# Substitutions in a minibinder against an FCP1 homology domain

The starting design is a 91-residue minibinder that lays its first and fourth helices against an FCP1 homology domain-containing protein from Cytophagales.

Target: MKIAFDLDGTLVRESHDFPLENQVVHEHLSNENLREGTVGIWQQLREAGHELWVYTFSYRAIDRIEDLFRKYGLTIDGAINYQIHEETLRTSQSNFAGYWKYPPMFGFDLLIDNMEEIAREGKEYRFEVLWLKENDTDWGQKVLDRVYILNL

Starting design: NPEVKRKEIQKKALRFAIRQLEDIIKNAELTEEEVKALEKFLEELKAALKGPKIDFKEILKKYEETIKDFPPDIKEALDFAVLRHLERAAQ

The two are predicted to dock like this:
Amino acid sequence: MKIAFDLDGTLVRESHDFPLENQVVHEHLSNENLREGTVGIWQQLREAGHELWVYTFSYRAIDRIEDLFRKYGLTIDGAINYQIHEETLRTSQSNFAGYWKYPPMFGFDLLIDNMEEIAREGKEYRFEVLWLKENDTDWGQKVLDRVYILNL
Amino acid sequence: NPEVKRKEIQKKALRFAIRQLEDIIKNAELTEEEVKALEKFLEELKAALKGPKIDFKEILKKYEETIKDFPPDIKEALDFAVLRHLERAAQ
Repeated sequence: MKIAFDLDGTLVRESHDFPLENQVVHEHLSNENLREGTVGIWQQLREAGHELWVYTFSYRAIDRIEDLFRKYGLTIDGAINYQIHEETLRTSQSNFAGYWKYPPMFGFDLLIDNMEEIAREGKEYRFEVLWLKENDTDWGQKVLDRVYILNL
Repeated sequence: NPEVKRKEIQKKALRFAIRQLEDIIKNAELTEEEVKALEKFLEELKAALKGPKIDFKEILKKYEETIKDFPPDIKEALDFAVLRHLERAAQ
């Protein structure tokens, strides 16, 4: 599957100080920190043969997103920041009428995101969203479970 | 019910424009002067959100005045991240 992860409030702290990943390999590559459990989830999903992307409405440069993951010895298959999302939407023939992310435009099978409004638009416009609250202490297992269910 | 939903959509779009502006201030390479100008505009957006009536014509005018002397690449980023949502909120 092609799986996309949000950053702020999902893998990067925003409103809740969820525990941080401590398996740092290259400390100097980023001042930012990933959520505890991200290394384990990335390894398991990679082992299962999934593509792992970032889909963020943040202005972060793509190489800064890549460096955040490389800090922990991880790679991503690509990233969509807000500029790429808007440019793709404006230049495509898509008639997407929603306000938020549109995973099908990039071929994503699943979006992991903390925004309820995006999950609601997923039901309306028929794309898969796993809605994770920032304070969810079982978030990693929920990701694995959803990926398992979607592959049956 | 439709009138309430329209007002909530407008407020959500304005809140999202505020979040995107906060993100650009945090993550883009801006001069001190550019940061101060955007922070002033951000405060005006937050005040407008709390007010009884949102004047989107005034907001769009203030946006253009705020960024008029910014470099073209920064203007493009702000147009994609902020202006689009302000225009949606104005509809």

On binder helix 1, Phe16 rests against target Phe57, Tyr82 and Trp100, while Arg19 pairs with target Glu14. Helix 4 meets target Tyr59, Tyr82, Glu86, Arg90 and Tyr99. All structures and binding effects here are computed, and would need experiments to confirm them.

## N27F

Q: Binder Asn27, on helix 1, makes a backbone hydrogen bond to target Arg64. Does N27F make the binder less sticky?

A: No, it is predicted to be far stickier, and becomes the current lead. Phe27 lies against target Tyr59, Arg60 and Arg64, probably burying more surface with its ring. The pose shifts, bringing binder Phe16 onto target Met115 and breaking binder Arg84's salt bridge to target Glu86.

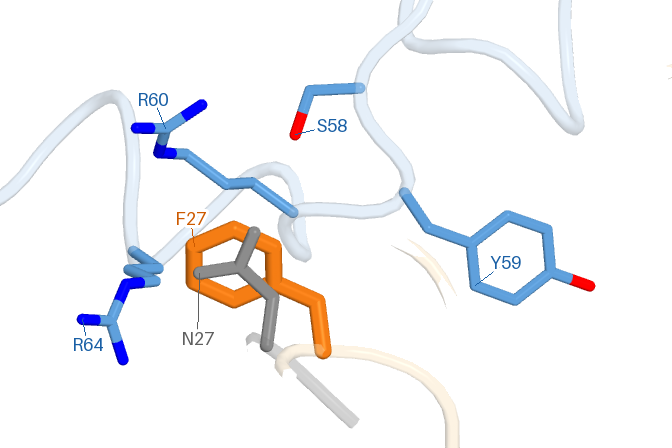
N27F, old side chain gray and new orange, with target Tyr59, Arg60 and Arg64 in blue. Each close-up shows one of several predicted models, with close polar atoms joined by dashes; the text follows the consensus of the predictions, so the two can differ.

## F27E, E76L, F80M, R88K

Q: Binder Phe27 covers target Tyr59. On helix 4, Glu76 grazes target Glu86, Phe80 meets target Tyr82, and Arg88 touches target Tyr99. Would this mutant outcompete the current lead?

A: No, it is expected to lose badly, and has no reliable pose. Putting a charge where Phe27 packed may be responsible, though no substitution is isolated.

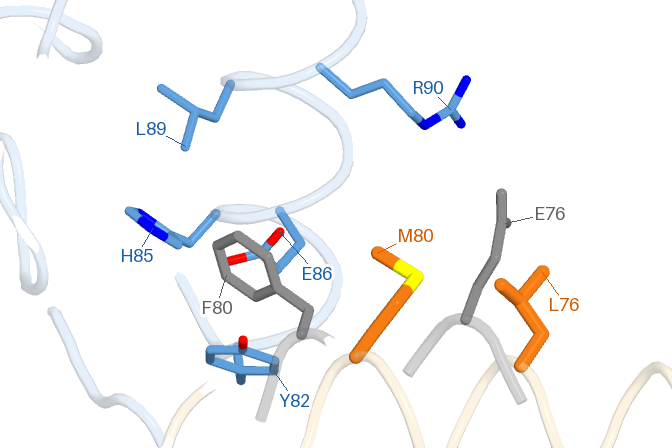
F80M and E76L with target Tyr82, Glu86 and Arg90.

## E76P, F80Q

Q: Binder Glu76 skims target Glu86 and Arg90, while Phe80 contacts target Tyr82, His85, Glu86 and Leu89. Any binding benefit from E76P with F80Q?

A: Neither benefit nor harm is predicted, so the lead stays. Pro76 makes no lasting contact, and Gln80 still meets target Tyr82 and Glu86, suggesting that a ring is dispensable here.

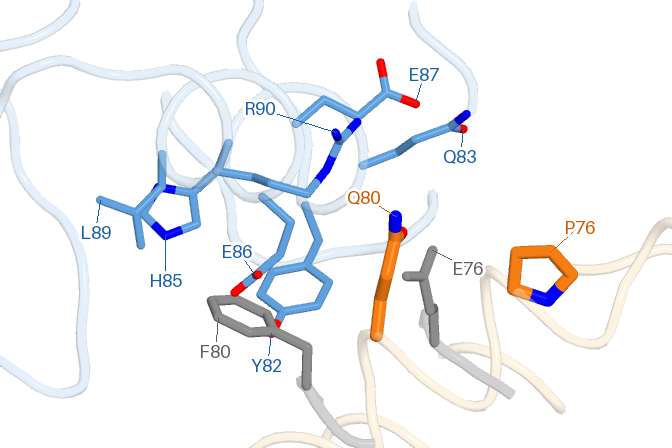
F80Q and E76P with target Tyr82, Glu86 and Arg90.

## A77I, A81G

Q: On binder helix 4, Ala77 touches target Tyr59 and Ala81 touches target Tyr82. Assume A77I and A81G are introduced. Is binding predicted to drop?

A: No, it is predicted to rise, and both are kept. Ile77 adds a backbone hydrogen bond to target Tyr59, while Gly81 makes little contact. Isoleucine may fit more snugly against the ring, but the two effects cannot be separated.

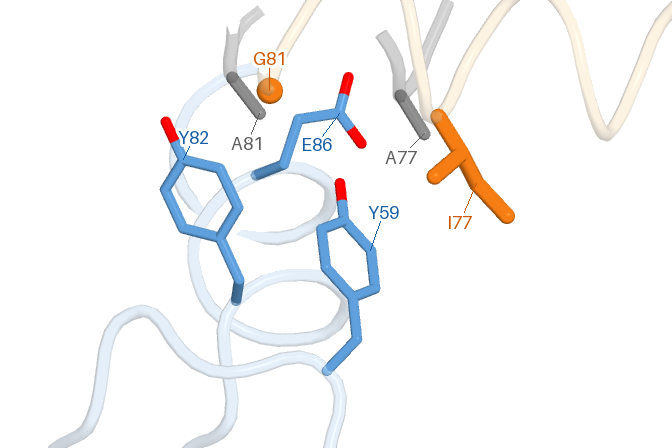
A77I and A81G with target Tyr59 and Tyr82.

## K12D, R19G, Q20R, D23K

Q: Binder Lys12 grazes target Glu117, Arg19 pairs with target Glu14, and Gln20 and Asp23 hydrogen-bond to the target's Phe57–Tyr59 loop. After these substitutions, how well does the binder bind?

A: Probably far less well. No credible pose emerges, perhaps because a salt bridge and several hydrogen-bonding groups are replaced together.

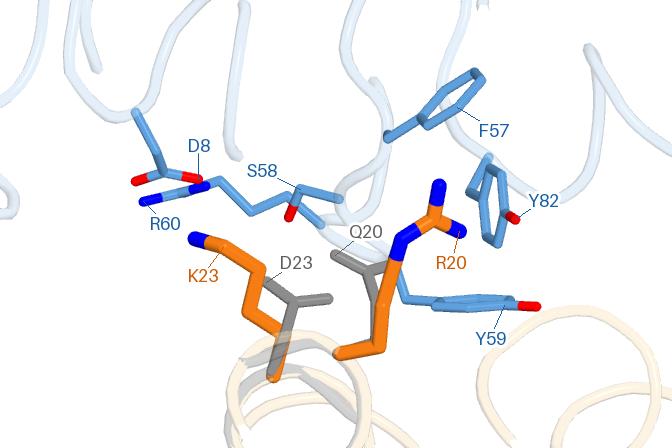
D23K and Q20R, overlaid on the earlier pose, with target Asp8, Phe57 and Ser58.

## F27L, E76A, F80V, R84Y

Q: Binder Phe27 covers target Tyr59, Glu76 pairs with target Arg90, and Phe80 and Arg84 both meet target Tyr82. Is this mutant less sticky?

A: Yes, far less in the prediction, with no dependable pose. Smaller side chains at 27 and 80 may leave gaps, and losing Arg84's hydrogen bonds could add to the cost.

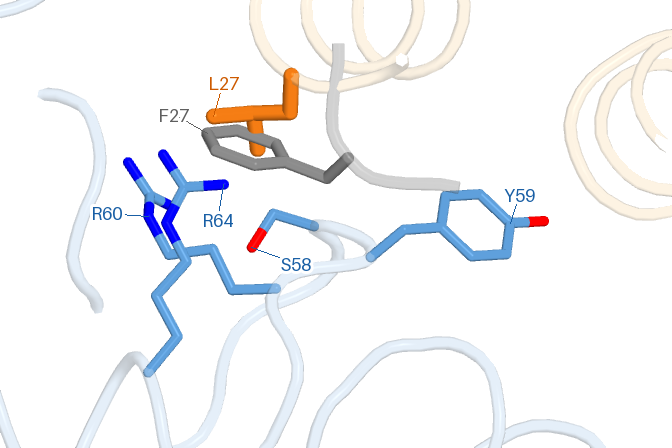
F27L with target Tyr59, Arg60 and Arg64.

## F27D, R88I

Q: Binder Phe27 lies against target Tyr59, Arg60 and Arg64, and Arg88 against target Tyr99. Would F27D with R88I outcompete the current lead?

A: No, it is predicted to lose heavily, and its placement is uncertain. Aspartate might seem suited to two arginines, but this patch appears to prefer a ring. R88I may also contribute.

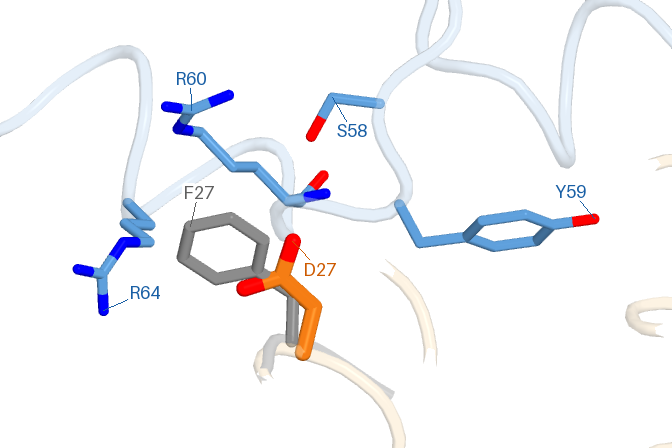
F27D, overlaid on the earlier pose, with target Tyr59, Arg60 and Arg64.

## D23R

Q: Binder Asp23 hydrogen-bonds to target Ser58 and the Tyr59 backbone, but sits near the like charge of target Asp8. Any binding benefit from D23R?

A: None. It is a large predicted liability, leaving no convincing pose. Although its charge complements target Asp8, arginine may be too long for this space.

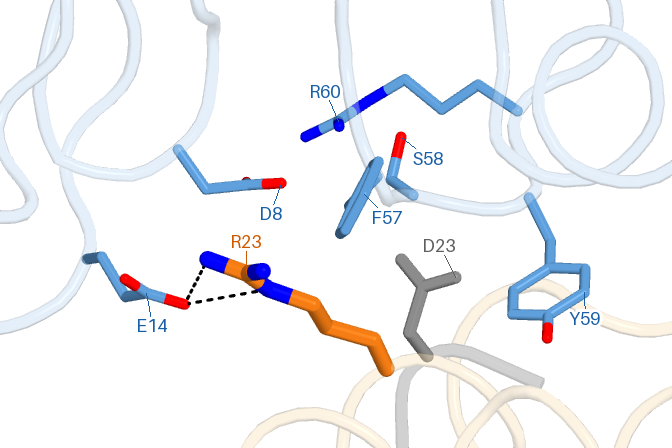
D23R with target Asp8, Ser58 and Tyr59.

## D23S, F80R

Q: Binder Asp23 still neighbors target Asp8, and Phe80 contacts target Tyr82, His85 and Glu86. Assume D23S and F80R are introduced. Is binding predicted to drop?

A: No, it is predicted to rise, making this the current lead. Ser23 keeps the hydrogen bond to the target's Tyr59 backbone, presumably easing repulsion without adding bulk. Arg80 forms a salt bridge with target Glu86, though close to positive target Arg90. Either substitution could supply the gain.

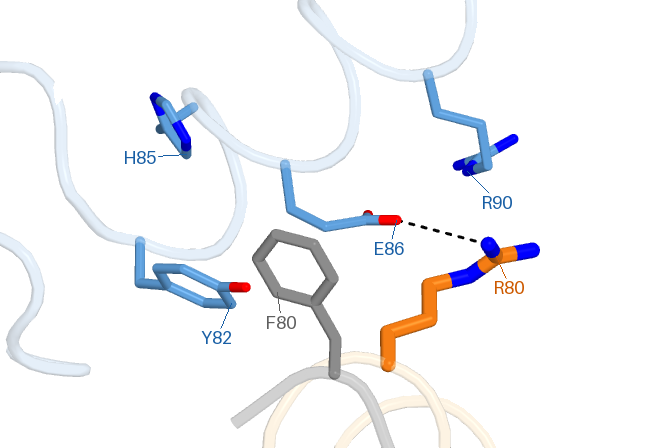
F80R with target Tyr82, Glu86 and Arg90.

## K12L, F16V

Q: Binder Lys12 touches target Trp100, and Phe16 touches target Phe57 and Trp100. After K12L and F16V, how well does the binder bind?

A: Probably about as well as before, so neither is kept. Leu12 and Val16 both settle against target Tyr99 and Trp100, and binder Arg15 pairs with target Glu117. These contacts may offset the lost ring.

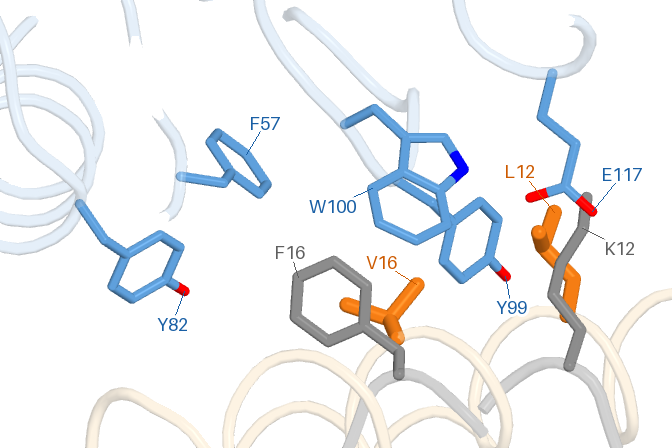
F16V and K12L with target Phe57, Tyr99 and Trp100.

## F27Q, R80Q

Q: Binder Phe27 spans target Ser58, Tyr59, Arg60 and Arg64, while Arg80 pairs with target Glu86. With glutamine at both, is the binder less sticky?

A: Yes, it is computed to be far less sticky, with no clear pose. Glutamine at 80 was tolerated earlier, so losing Phe27 is the likelier cause.

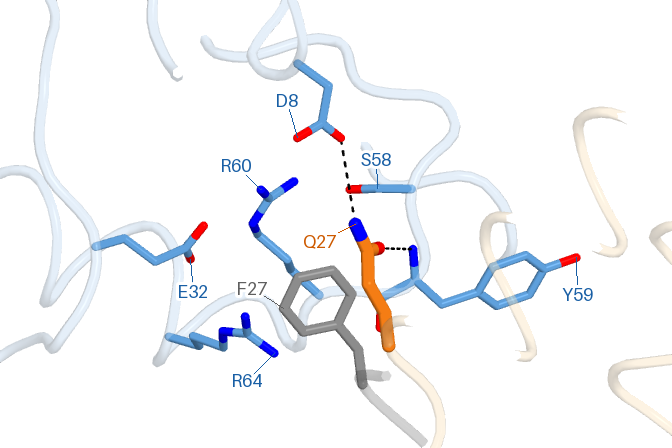
F27Q with target Tyr59, Arg60 and Arg64.

## F27N, R80F

Q: Binder Phe27, on target Tyr59, and Arg80, on target Glu86, revert to their starting residues. Would this mutant outcompete the current lead?

A: No, it is expected to fall far behind. Asn27 touches target Tyr59 and Arg60 and hydrogen-bonds to target Arg64, while Phe80 meets target Glu86 and Arg90 without a salt bridge. The small amide probably cannot match the ring's packing, consistent with N27F alone.

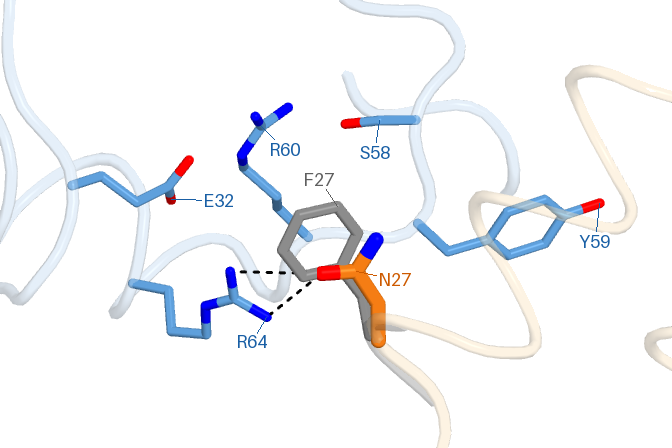
F27N with target Tyr59, Arg60 and Arg64.

## F16R, R80D

Q: Binder Phe16 nestles against target Phe57 and Trp100, and Arg80 pairs with target Glu86. Any binding benefit from F16R with R80D?

A: None. The pair is a severe predicted liability. Arg16 keeps both aromatic neighbors and hydrogen-bonds to the target's Tyr99 backbone, and Asp80 pairs with target Arg90, so contacts alone do not explain the loss. Burying a charge at 16 may be costly.

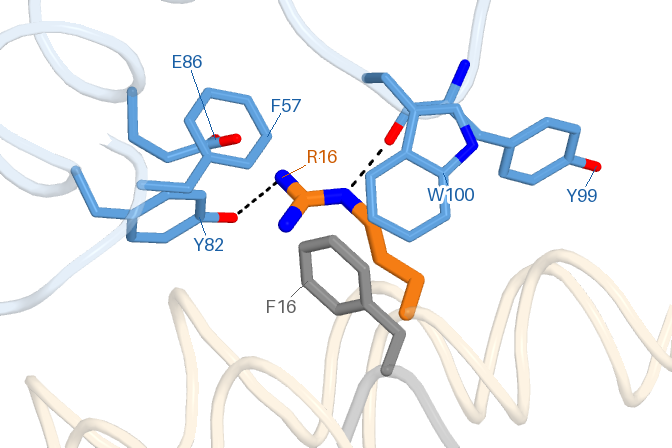
F16R with target Phe57, Tyr99 and Trp100.

## N1S, I9F, K11R, A28I

Q: Binder Asn1, Ile9, Lys11 and Ala28 make no consistent target contact in the current lead. Assume all four substitutions are introduced. Is binding predicted to drop?

A: No, it is predicted to rise, and all four carry forward. Phe9, on helix 1, reaches target Tyr99, and Ile28, in a loop, reaches target Tyr59. Ser1 and Arg11 have no stable partner, so the added hydrophobic packing is the likeliest explanation.

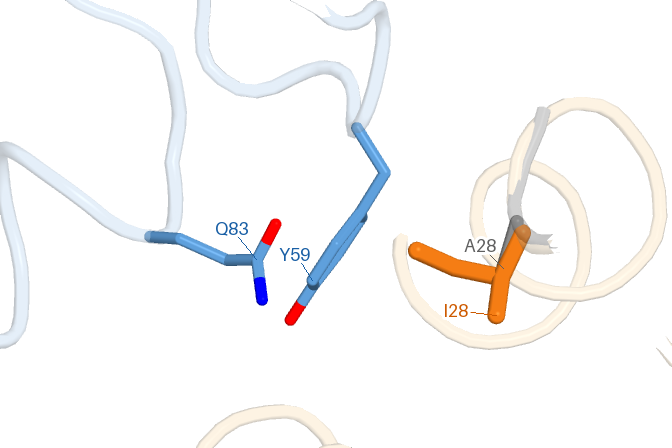
A28I with target Tyr59 and Gln83.

## R80Y

Q: Binder Arg80 now forms salt bridges with target Glu86 and Glu87, near target Arg90. After R80Y, how well does the binder bind?

A: Probably about equally well, and Arg80 stays. Tyr80 leans on target Glu86 and Arg90, while binder Arg84 loses its bridge to target Glu86. Packing and reduced repulsion may balance the lost charge pairs.

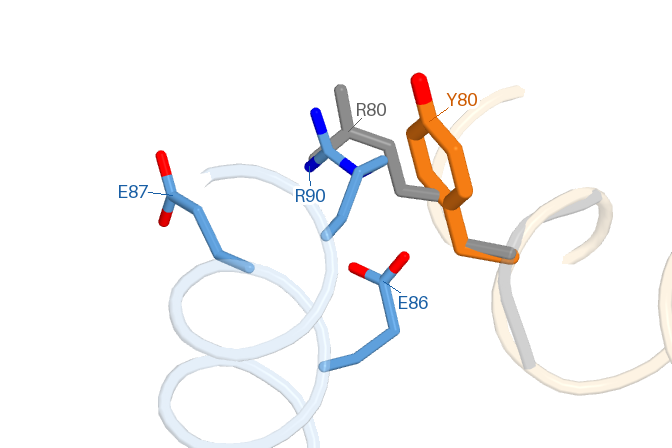
R80Y with target Glu86, Glu87 and Arg90.

## F9L, R19Y, I24R, I77H

Q: Binder Phe9 touches target Tyr99, Arg19 pairs with target Glu14, and Ile24 and Ile77 press on target Tyr59. Does this mutant become less sticky?

A: Yes, much less, by prediction. Leu9 stays on target Tyr99, and Tyr19 trades the salt bridge for hydrogen bonds to target Asp8 and Ser58. Arg24 and His77 still touch target Tyr59, but polar groups may suit that ring less well than isoleucines do.

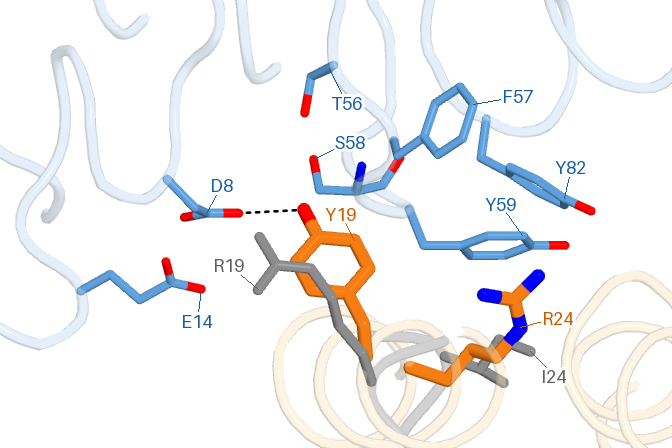
R19Y and I24R with target Asp8, Glu14 and Tyr59.

## Q20Y, S23Y, F27W, G81Y

Q: Binder Gln20 and Ser23 hydrogen-bond to the target backbone at Phe57 and Tyr59, Phe27 covers target Tyr59, and Gly81 grazes target Tyr82. Would this mutant outcompete the current lead?

A: No, it is predicted to lose by a wide margin, with no trustworthy pose. Four larger side chains probably overcrowd a close-fitting interface.

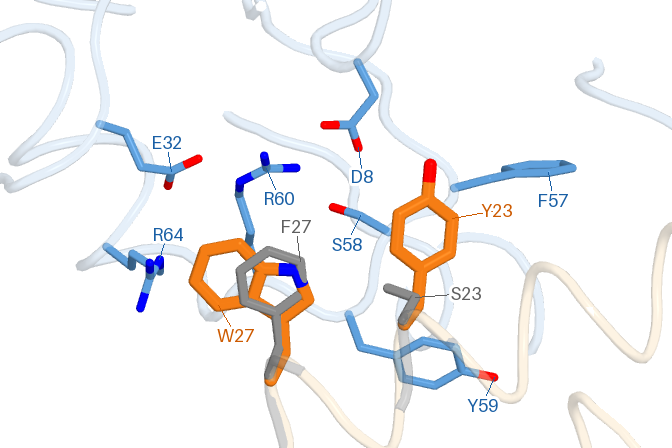
F27W and S23Y, overlaid on the earlier pose, with target Ser58, Tyr59 and Arg60.

## What this target wants

The best design is the lead reached with N1S, I9F, K11R and A28I, which also carries N27F, A77I, A81G, D23S and F80R. It is predicted to bind far better than the start, with a confidently modelled interface.

Final design: SPEVKRKEFQRKALRFAIRQLESIIKFIELTEEEVKALEKFLEELKAALKGPKIDFKEILKKYEETIKDFPPDIKEILDRGVLRHLERAAQ

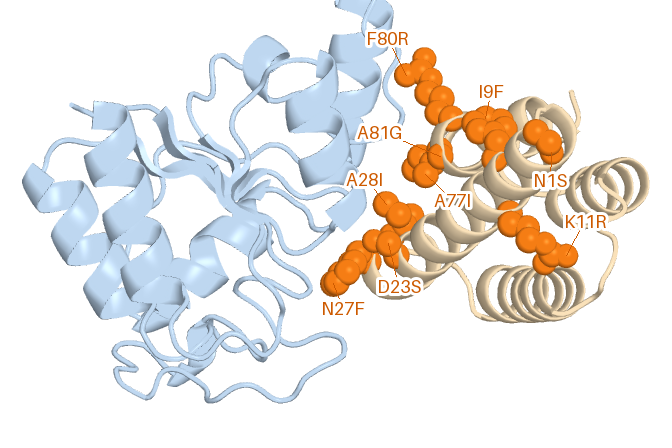
The final complex, target pale blue and binder pale orange, with side chains that differ from the start as orange spheres.

The predictions most clearly favor phenylalanine at binder position 27, against target Tyr59, Arg60 and Arg64. With evidence only from combined substitutions, they also favor isoleucines at 24, 28 and 77 around target Tyr59, and hydrophobic side chains at 9 and 16 by target Tyr99 and Trp100.

The favored polar contacts are Arg19 to target Glu14, and Gln20 and a small Ser23 to the target's loop backbone. Binder position 80 is more permissive, with arginine and tyrosine faring alike.

The predictions argue against arginine at 23 and, less directly, against polar or charged replacements for Phe27, charges at 16 or 24, and several bulky rings crowded in at once.